Interviewer: What is the starting design, and how does it sit? I have these sequences.

Target, a helix-turn-helix domain-containing protein from Amycolatopsis: MTGSPWMTLQETAAYLRMHVRTIQKKALEYDRSNGKSGLKNMQPSGPDGKRLVHIDDANRWMDKQPPSRGIRRFSVAS

Starting antibody Fv: VH: QVQLVQSGAEVKKPGASVKVSCRASGYTFKRSVFSWVRQAPGQGLEWMGWINPLFNDTDYSQKLQGRVTMTTDTSTNTVYMELRTLQSDDTAVYYCARSSGPYLEIWGGEDKRVWGQGTTVTVSS VL: DVVMTQSPLSLPVTLGQPASISCRSSQSVLHTPLGSILNWFQQGPGQSPRRLIYKNPNRASGVPDRFSGSGSGTDFTLKISRVEAEDVGVYYCMQDFSSPQTFGGGTKVEIK

Folding the sequences together gives this model.
């Protein structure tokens, strides 16, 4: 880690290899669900400011996603 | 240890389609993103697109948008790339490559950028 | 799109001597937590590309320590401290920060 652990939504999308729209949708879900679901984020400059995602929160969010619960999509037997 | 094994060489006529497969084998890991890259004879590497199946996110090069489709089959750990309306300048070696994107680069693991052996597609009349 | 510019295009080298390849991106590829998302690949004659450096300057597993990456942001260098015969081939830089992924044009390394 060469700098701050906080990522812009664009940086989060690059980190997770998803569209920025997908990341934005999941960030908004967090607001709308009062933190029950979606991607945890903050807006340190207020509600019109940029959203930031802590890299640890991105990692925790990814750990909860399918297919880790039922389907091995890219896993192989060795 | 991860291996990507691609389907065999193809010879096609202009206007046809080709579907190249790429089967992953080796270690189990939680997430992978697949990219396809092609290389025309004597030329450099050209990115075609990537697929992340988690939310069905794909991105294709603008040059190939409309002619390329990438899919996965989870029952066989296989990624497919289909290129339609082939022309002679689509003659190339087609490579699949796997990475879990930058996410795994922080966490480590064996899934770093790995390339398949390549599939030669020749388009001629 | 991020344009990757490599130089030189052709690099004849003497066995045992150092070699240096430059790669410049048209935009920064610096990720705030991760560093520069810049990779180096080597492609030997008739072979698939293989990775040398990922998330510059990290050396991929199994890559000899005579290969090293340096630079940040937009300007990057791959160095081979002592060129060996097996190092011939074409070297590509590639940015993986933003889609589309883009490659440099390649640098052909050959023994003179």
């Amino acid at each position: 880690m060469t700098g701050s652990p906080w990522m812009t939504l664009q940086e989060t999308a690059a980190y997770l290899r998803m569209h920025v729209r997908t990341i934005q949708k999941k960030a908004l879900e967090y607001d709308r669900s009062n933190g029950k679901s979606g991607l945890k984020n903050m807006q340190p400059s207020g509600p019109d400011g940029k959203r930031l995602v802590h890299i640890d929160d991105a990692n925790r969010w990814m750990d909860k996603q399918p297919p880790s619960r039922g389907i091995r999509r890219f896993s192989v037997a060795s | 240890q991860v291996q990507l094994v691609q389907s065999g060489a193809e010879v096609k006529k202009p206007g046809a389609s080709v579907k190249v497969s790429c089967r992953a084998s080796g270690y189990t890991f939680k997430r992978s993103v697949f990219s396809w890259v092609r290389q025309a004879p004597g030329q450099g590497l050209e990115w075609m697109g990537w697929i992340n199946p988690l939310f069905n996110d794909t991105d294709y090069s603008q040059k190939l948008q409309g002619r390329v489709t990438m899919t996965t089959d989870t029952s066989t750990n296989t990624v497919y790339m289909e290129l339609r309306t082939l022309q002679s300048d689509d003659t190339a070696v087609y490579y699949c490559a796997r990475s879990s994107g930058p996410y795994l680069e922080i966490w480590g693991g064996e899934d770093k950028r790995v390339w398949g052996q390549g599939t030669t597609v020749t388009v001629s009349s | 799109d991020v344009v990757m510019t490599q130089s030189p295009l052709s690099l004849p080298v003497t066995l045992g001597q150092p070699a240096s390849i430059s790669c410049r991106s048209s935009q920064s590829v610096l990720h705030t937590p991760l560093g520069s998302i810049l990779n180096w690949f080597q492609q030997g004659p008739g072979q698939s590309p293989r990775r040398l450096i990922y998330k510059n300057p990290n050396r991929a597993s199994g890559v000899p320590d005579r290969f090293s990456g340096s630079g940040s942001g937009t300007d990057f260098t791959l160095k081979i401290s002592r060129v060996e015969a097996e190092d011939v081939g074409v070297y590509y830089c590639m940015q993986d920060f933003s889609s589309p992924q883009t490659f440099g044009g390649g640098t052909k390394v050959e023994i003179k």

Designer: None of these binders has been made or assayed, so structures and binding effects alike are predictions. Numbering is sequential along each chain. Antibody residues are marked heavy or light, and all others are the target's.

The heavy chain surrounds the target's Arg17–His19 loop, with light Asp96 forming a salt bridge to Arg17. CDR-H3 lies against helical Tyr15, heavy Arg31 hydrogen-bonds to the backbone of Met62 and Gln65, and CDR-L1 holds the target's N-terminal stretch and Glu11.

Interviewer: What happens with heavy Lys30Tyr + heavy Asp57Tyr + light Gln101Tyr?

Designer: The combination is predicted to be neutral, so the starting design remains the parent, the best design so far. Heavy Tyr57 trades hydrogen bonds to His19 and Thr22 for packing against Met18 and Thr22. Heavy Tyr30 reaches Ile71 and light Tyr101 bonds to Arg17, but heavy Tyr103 loses its backbone bond to Tyr15. Gains and losses may cancel.

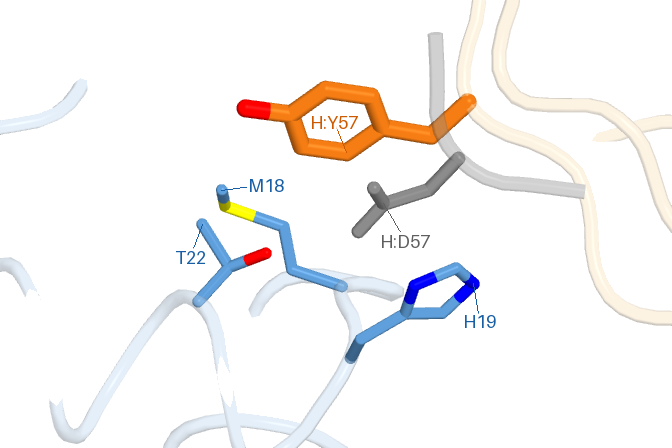
Heavy Asp57Tyr, with the old side chain gray, the new one orange, and target Met18, His19 and Thr22 blue. Throughout, dashed lines are the polar contacts of just the one model drawn; the text goes by what most predictions agree on, which may be fewer bonds.

Interviewer: And heavy Phe55Arg + heavy Thr58Tyr + light Asp96Tyr?

Designer: That variant ranks far lower and cannot be placed reliably. In the parent, heavy Phe55 nestles among Met18, Thr22, Lys26 and Trp61. Putting a charge there while removing the acid paired with Arg17 could be costly, though the effects are not separable.

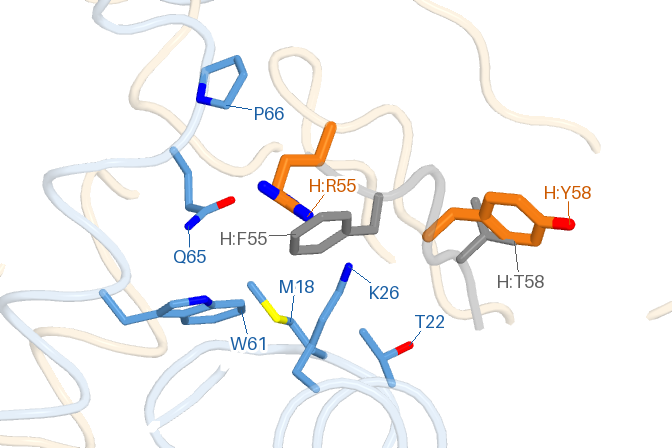
Heavy Phe55Arg + heavy Thr58Tyr laid onto the parent's pose, near target Met18, Thr22, Lys26 and Trp61.

Interviewer: How does heavy Tyr103Thr + light Leu34Glu fare?

Designer: The modelled interface deteriorates. Heavy Tyr103 touches Tyr15, Leu16 and Met62, whereas threonine keeps no stable contact, probably being too short. Light Glu34 still meets Tyr15, but brings a charge to a largely nonpolar surface.

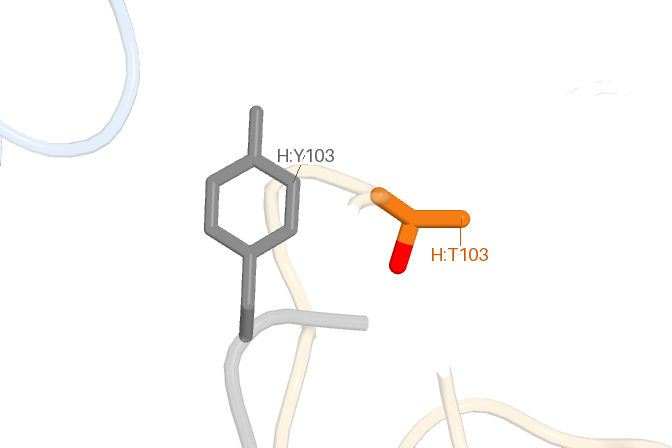
Heavy Tyr103Thr, with the parent laid onto the variant's pose.

Interviewer: What about heavy Ser32Ala + heavy Pro102Tyr?

Designer: This pair is predicted to be beneficial and joins the parent. The contacts do not readily explain why. Heavy position 32 stays off the target, and heavy Tyr102 only grazes Tyr15 and Arg17, where proline rested against Tyr15. The backbone of heavy Ser100 gains a bond to Arg17, but other backbone bonds disappear.

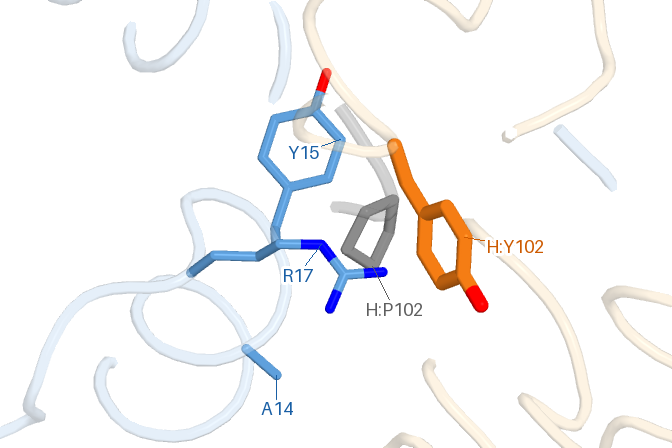
Heavy Pro102Tyr beside target Ala14, Tyr15 and Arg17.

Interviewer: What does heavy Lys30Asn + light Ser98Gly do?

Designer: It ranks about level with the parent and is not kept. Both positions are peripheral: heavy position 30 brushes Ser68 before and after, and light Gly98 gives up only a faint contact with Gln10. Little seems to depend on either.

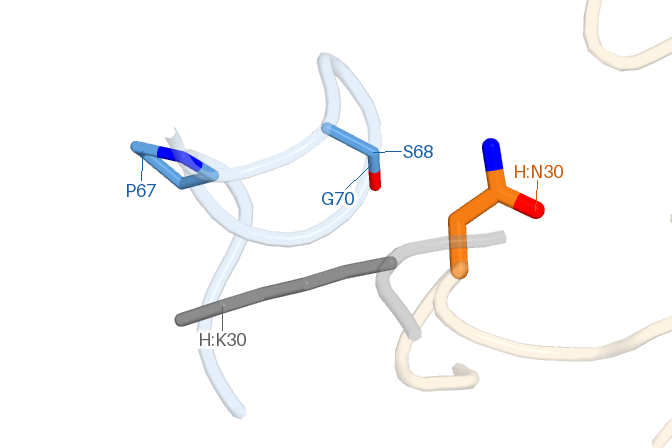
Heavy Lys30Asn near target Pro67, Ser68 and Gly70.

Interviewer: And heavy Tyr27Phe + heavy Ile106Met + light Gly35Arg?

Designer: The modelled interaction gets much weaker. Heavy Met106 leans more fully on Tyr15, but neither heavy Phe27 nor light Arg35 engages the target. The antibody shifts, and heavy Trp50 and heavy Leu54 leave His19 and Met18, respectively. Replacing glycine might distort CDR-L1, although no single cause is isolated.

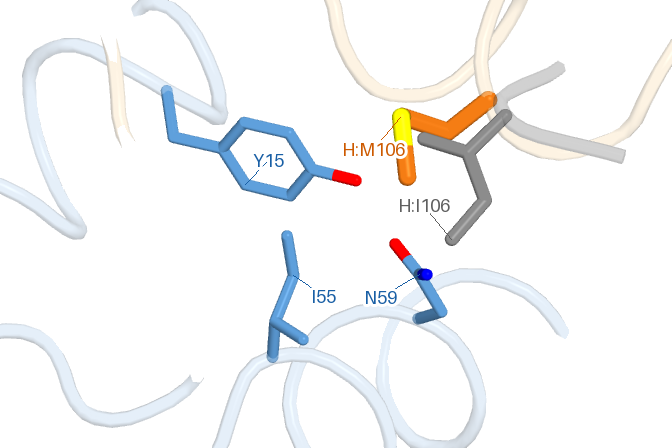
Heavy Ile106Met with target Tyr15, Ile55 and Asn59.

Interviewer: Where does heavy Gly101Thr + light Pro33Leu land?

Designer: It ranks lower. Heavy Thr101 adds packing with Leu16 and Arg17. Light Leu33 keeps Met7 and Ile55 and picks up Ser4 and Pro5, but loses Met1 and the backbone bond to Thr2. Proline may shape CDR-L1 to receive the target's N-terminus.

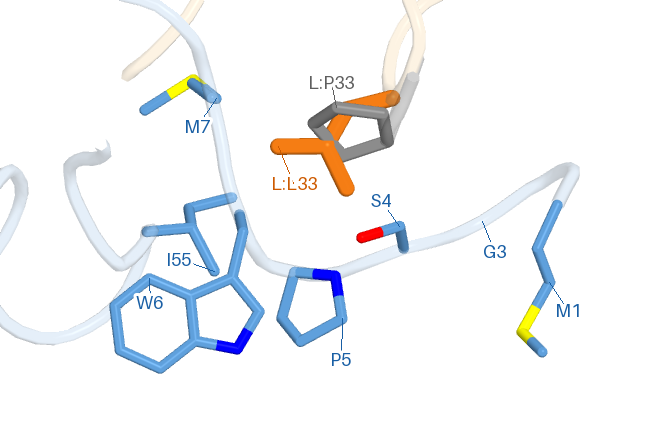
Light Pro33Leu among target Met1, Ser4, Pro5, Met7 and Ile55.

Interviewer: What of heavy Ser99Gly + heavy Tyr102Gln + light Leu34Phe?

Designer: Together they are predicted to be strongly deleterious. Both heavy positions lose their slight hold on the target. Light Phe34 spreads over Met1, Tyr15 and Ile55 while light Pro33 loses Ile55, so the larger ring may simply displace its neighbour.

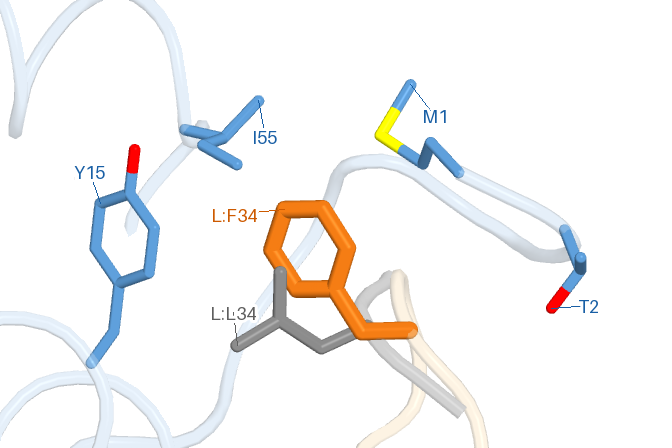
Light Leu34Phe with target Met1, Thr2, Tyr15 and Ile55.

Interviewer: How about heavy Arg31His + heavy Asn52Asp?

Designer: This ranks far lower, with no trustworthy binding arrangement. The parent's heavy Arg31 and heavy Asn52 hydrogen-bond to the backbone of Met62 and Arg17, respectively. Backbone carbonyls need donors; histidine has less reach than arginine and aspartate cannot normally donate, so both links are plausibly lost.

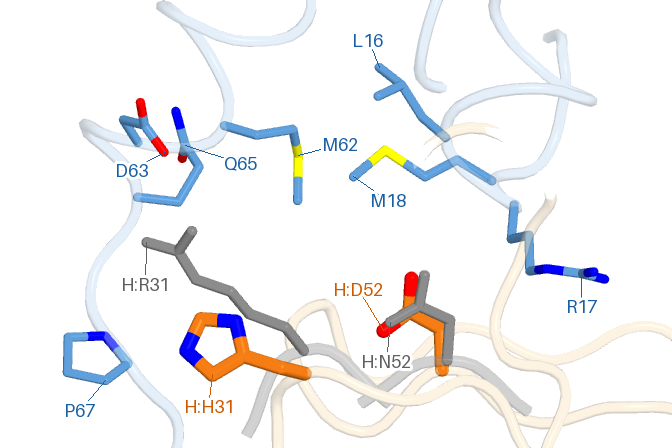
Heavy Arg31His + heavy Asn52Asp laid onto the parent's pose, near target Leu16, Arg17, Met62 and Gln65.

Interviewer: And heavy Phe29Leu + heavy Lys30Arg + light Thr32Phe?

Designer: The modelled interface deteriorates sharply. Light Thr32 bonds to Glu11 through both side chain and backbone; phenylalanine makes neither bond and lies along Gly3, Ser4 and Pro5. The heavy substitutions offer only contact with Ser68, and the antibody moves, perhaps because the Glu11 anchor is gone.

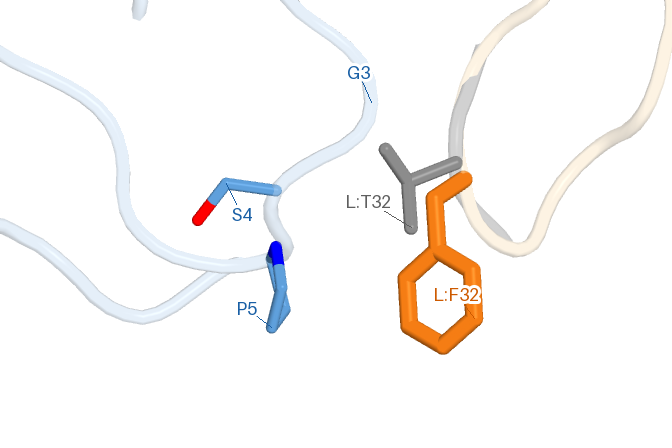
Light Thr32Phe by target Gly3, Ser4 and Pro5, with the parent laid onto the variant's pose.

Interviewer: What comes of heavy Asn52Tyr + heavy Ser100Thr + heavy Tyr103Arg?

Designer: The variant ranks much lower, and its placement is too uncertain to assign contacts. It replaces the small amide bonded to Arg17's backbone with a bulky ring, and the ring against Tyr15 and Leu16 with a charge. Either could disrupt the centre of the site.

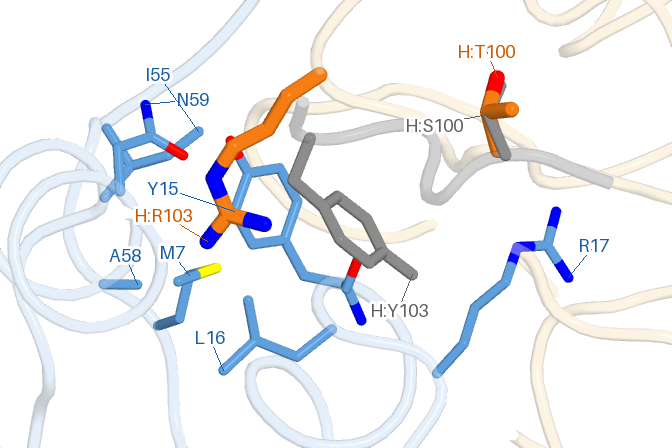
Heavy Tyr103Arg + heavy Ser100Thr laid onto the parent's pose, near target Tyr15, Leu16, Arg17 and Asn59.

Interviewer: How does heavy Ser99Arg + heavy Asp111Leu compare?

Designer: The modelled interaction is far weaker. Heavy Asp111 forms a salt bridge with Arg17 in the parent. Leucine removes it just as heavy Arg99 brings another positive charge alongside Arg17, which probably leaves the surroundings too positive.

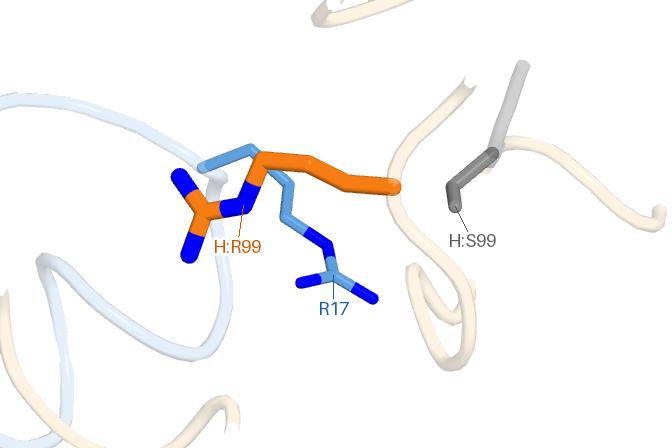
Heavy Ser99Arg next to target Arg17.

Interviewer: And heavy Pro53Val + heavy Ser100Val + heavy Gly101Pro?

Designer: The modelled interface improves, making this the parent. Heavy Pro101 settles against Leu16, where glycine only skimmed Arg17, and heavy Val100 preserves the backbone bond to Arg17. Heavy Val53 has no lasting contact, though nearby heavy Phe55 gains Met62 and Gln65 as heavy Leu54 leaves Met18 and Met62. A stiffer CDR-H3 or a rearranged CDR-H2 could be responsible.

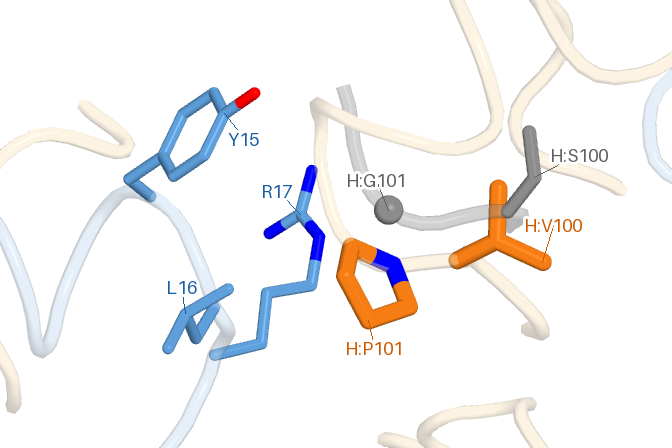
Heavy Gly101Pro + heavy Ser100Val with target Tyr15, Leu16 and Arg17.

Interviewer: What about heavy Ser99Lys + heavy Ile106Leu + heavy Arg113Phe?

Designer: It is predicted to be neutral, and the parent stays. Heavy Lys99 replaces a hydrogen bond to Arg17 with a nearby positive charge, while heavy Phe113 removes such a charge. Heavy Leu106 hardly reaches Tyr15. Unlike the heavy Arg99 variant, this one retains heavy Asp111 and the local net charge, which may explain the tolerance.

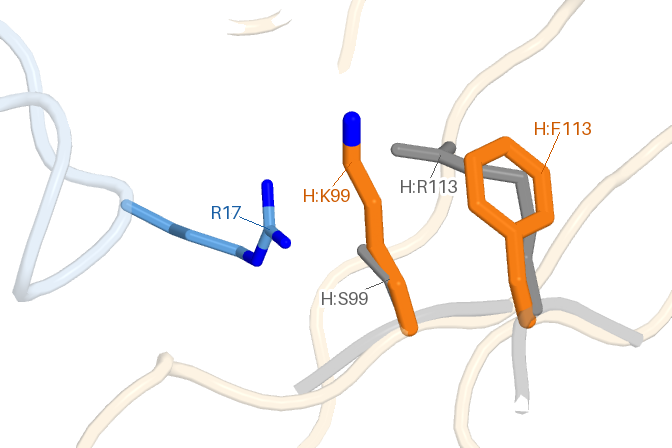
Heavy Ser99Lys + heavy Arg113Phe around target Arg17.

Interviewer: What happens with heavy Trp107Arg + light Asp96Glu?

Designer: It ranks higher, and both substitutions are carried forward. Heavy Trp107 has no persistent contact in the parent, whereas arginine forms a salt bridge with Asp63. Light Glu96 maintains the bridge to Arg17 with a longer side chain, and heavy Ile106 regains Tyr15. Better charge pairing is a likely reason, though neither substitution appears alone.

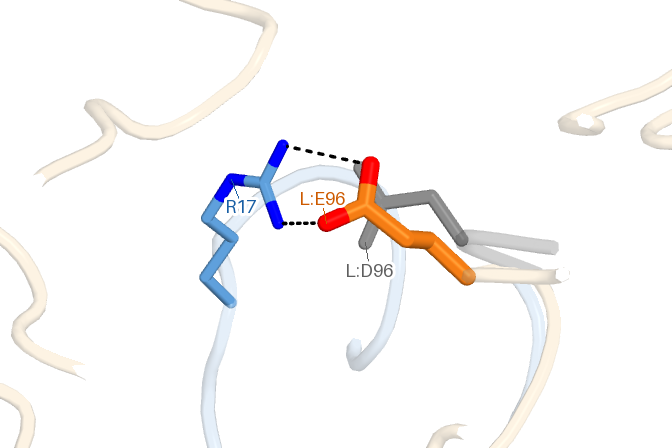
Light Asp96Glu beside target Arg17.

Interviewer: And heavy Asp57Tyr + light Thr32Ser + light Ser98Ala?

Designer: The modelled interaction gets weaker. Light Ser32 keeps threonine's hydrogen bonds but loses its packing with Ser4, and light Ala98 still just brushes Gln10. Heavy Tyr57 bonds to Thr22 but releases His19, while heavy Arg31 loses its bonds to Met62 and Gln65. Heavy Asp57Tyr also appears in a neutral variant, so it cannot simply take the blame.

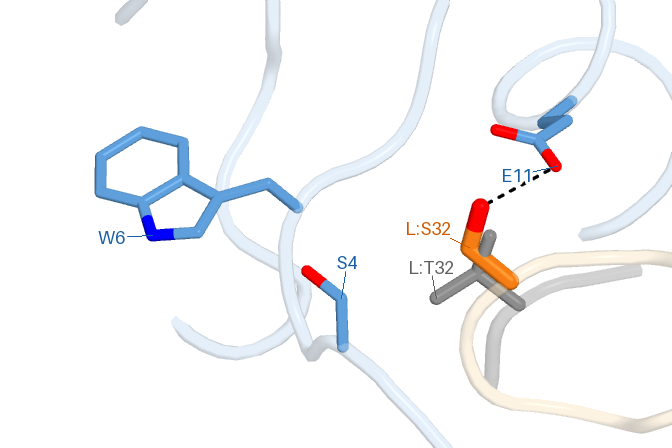
Light Thr32Ser with target Ser4, Trp6 and Glu11.

Interviewer: How does heavy Arg31Lys + heavy Tyr102Val fare?

Designer: The pair is predicted to be strongly deleterious. In this parent, heavy Arg31 bonds to the backbone of Met62, Gln65 and Pro66. Lysine holds none of them, suggesting that the branched guanidinium matters beyond its charge. Heavy Val102 retains the Tyr15 contacts but lacks the packing and hydrogen bond that tyrosine now makes with Arg17.

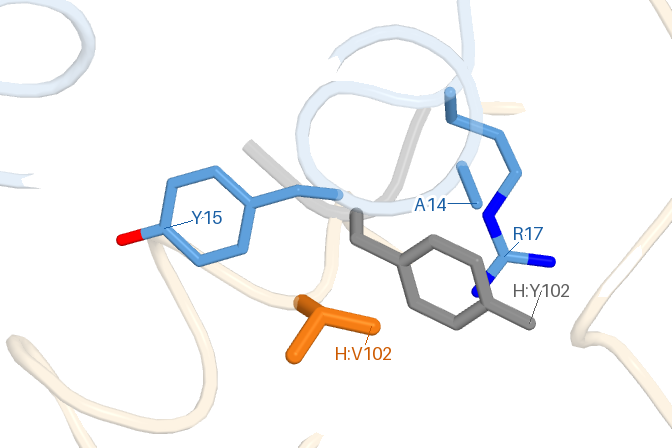
Heavy Tyr102Val near target Ala14, Tyr15 and Arg17.

Interviewer: Which design is best overall?

Designer: The one carrying heavy Ser32Ala + heavy Pro53Val + heavy Ser100Val + heavy Gly101Pro + heavy Pro102Tyr + heavy Trp107Arg + light Asp96Glu. It ranks far higher than the start, with a confidently predicted interface.

Its sequence: VH: QVQLVQSGAEVKKPGASVKVSCRASGYTFKRAVFSWVRQAPGQGLEWMGWINVLFNDTDYSQKLQGRVTMTTDTSTNTVYMELRTLQSDDTAVYYCARSVPYYLEIRGGEDKRVWGQGTTVTVSS VL: DVVMTQSPLSLPVTLGQPASISCRSSQSVLHTPLGSILNWFQQGPGQSPRRLIYKNPNRASGVPDRFSGSGSGTDFTLKISRVEAEDVGVYYCMQEFSSPQTFGGGTKVEIK

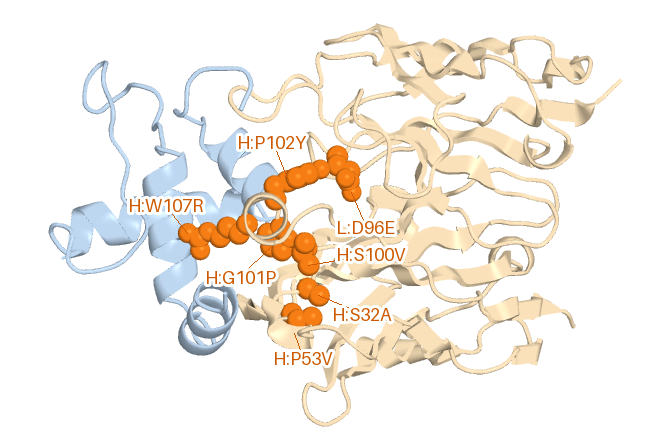
The whole final complex, with the target pale blue, the binder pale orange and side chains that differ from the start as orange spheres.

Interviewer: What does this target want from a binder?

Designer: The predictions favor surrounding Arg17 with an acid at light 96, a small hydrogen-bond donor at heavy 52 and tyrosine at heavy 102. Over Tyr15 and Leu16, they favor proline at heavy 101, an aromatic ring at heavy 103 and leucine at light 34. Heavy Phe55 covers Met18 and Trp61, while heavy Asp57 bonds to His19 and Thr22.

On one flank, arginines suit heavy 31, facing the backbone around Met62, and heavy 107, facing Asp63. On the other, light Thr32 and light Pro33 fit Glu11 and the N-terminus.

Because the substitutions come in groups, these preferences are inferences. The predictions argue against extra net positive charge near Arg17, charged replacements for the aromatics at heavy 55 and 103, bulkier residues along light 32–35, and giving up the donors that reach the target's backbone.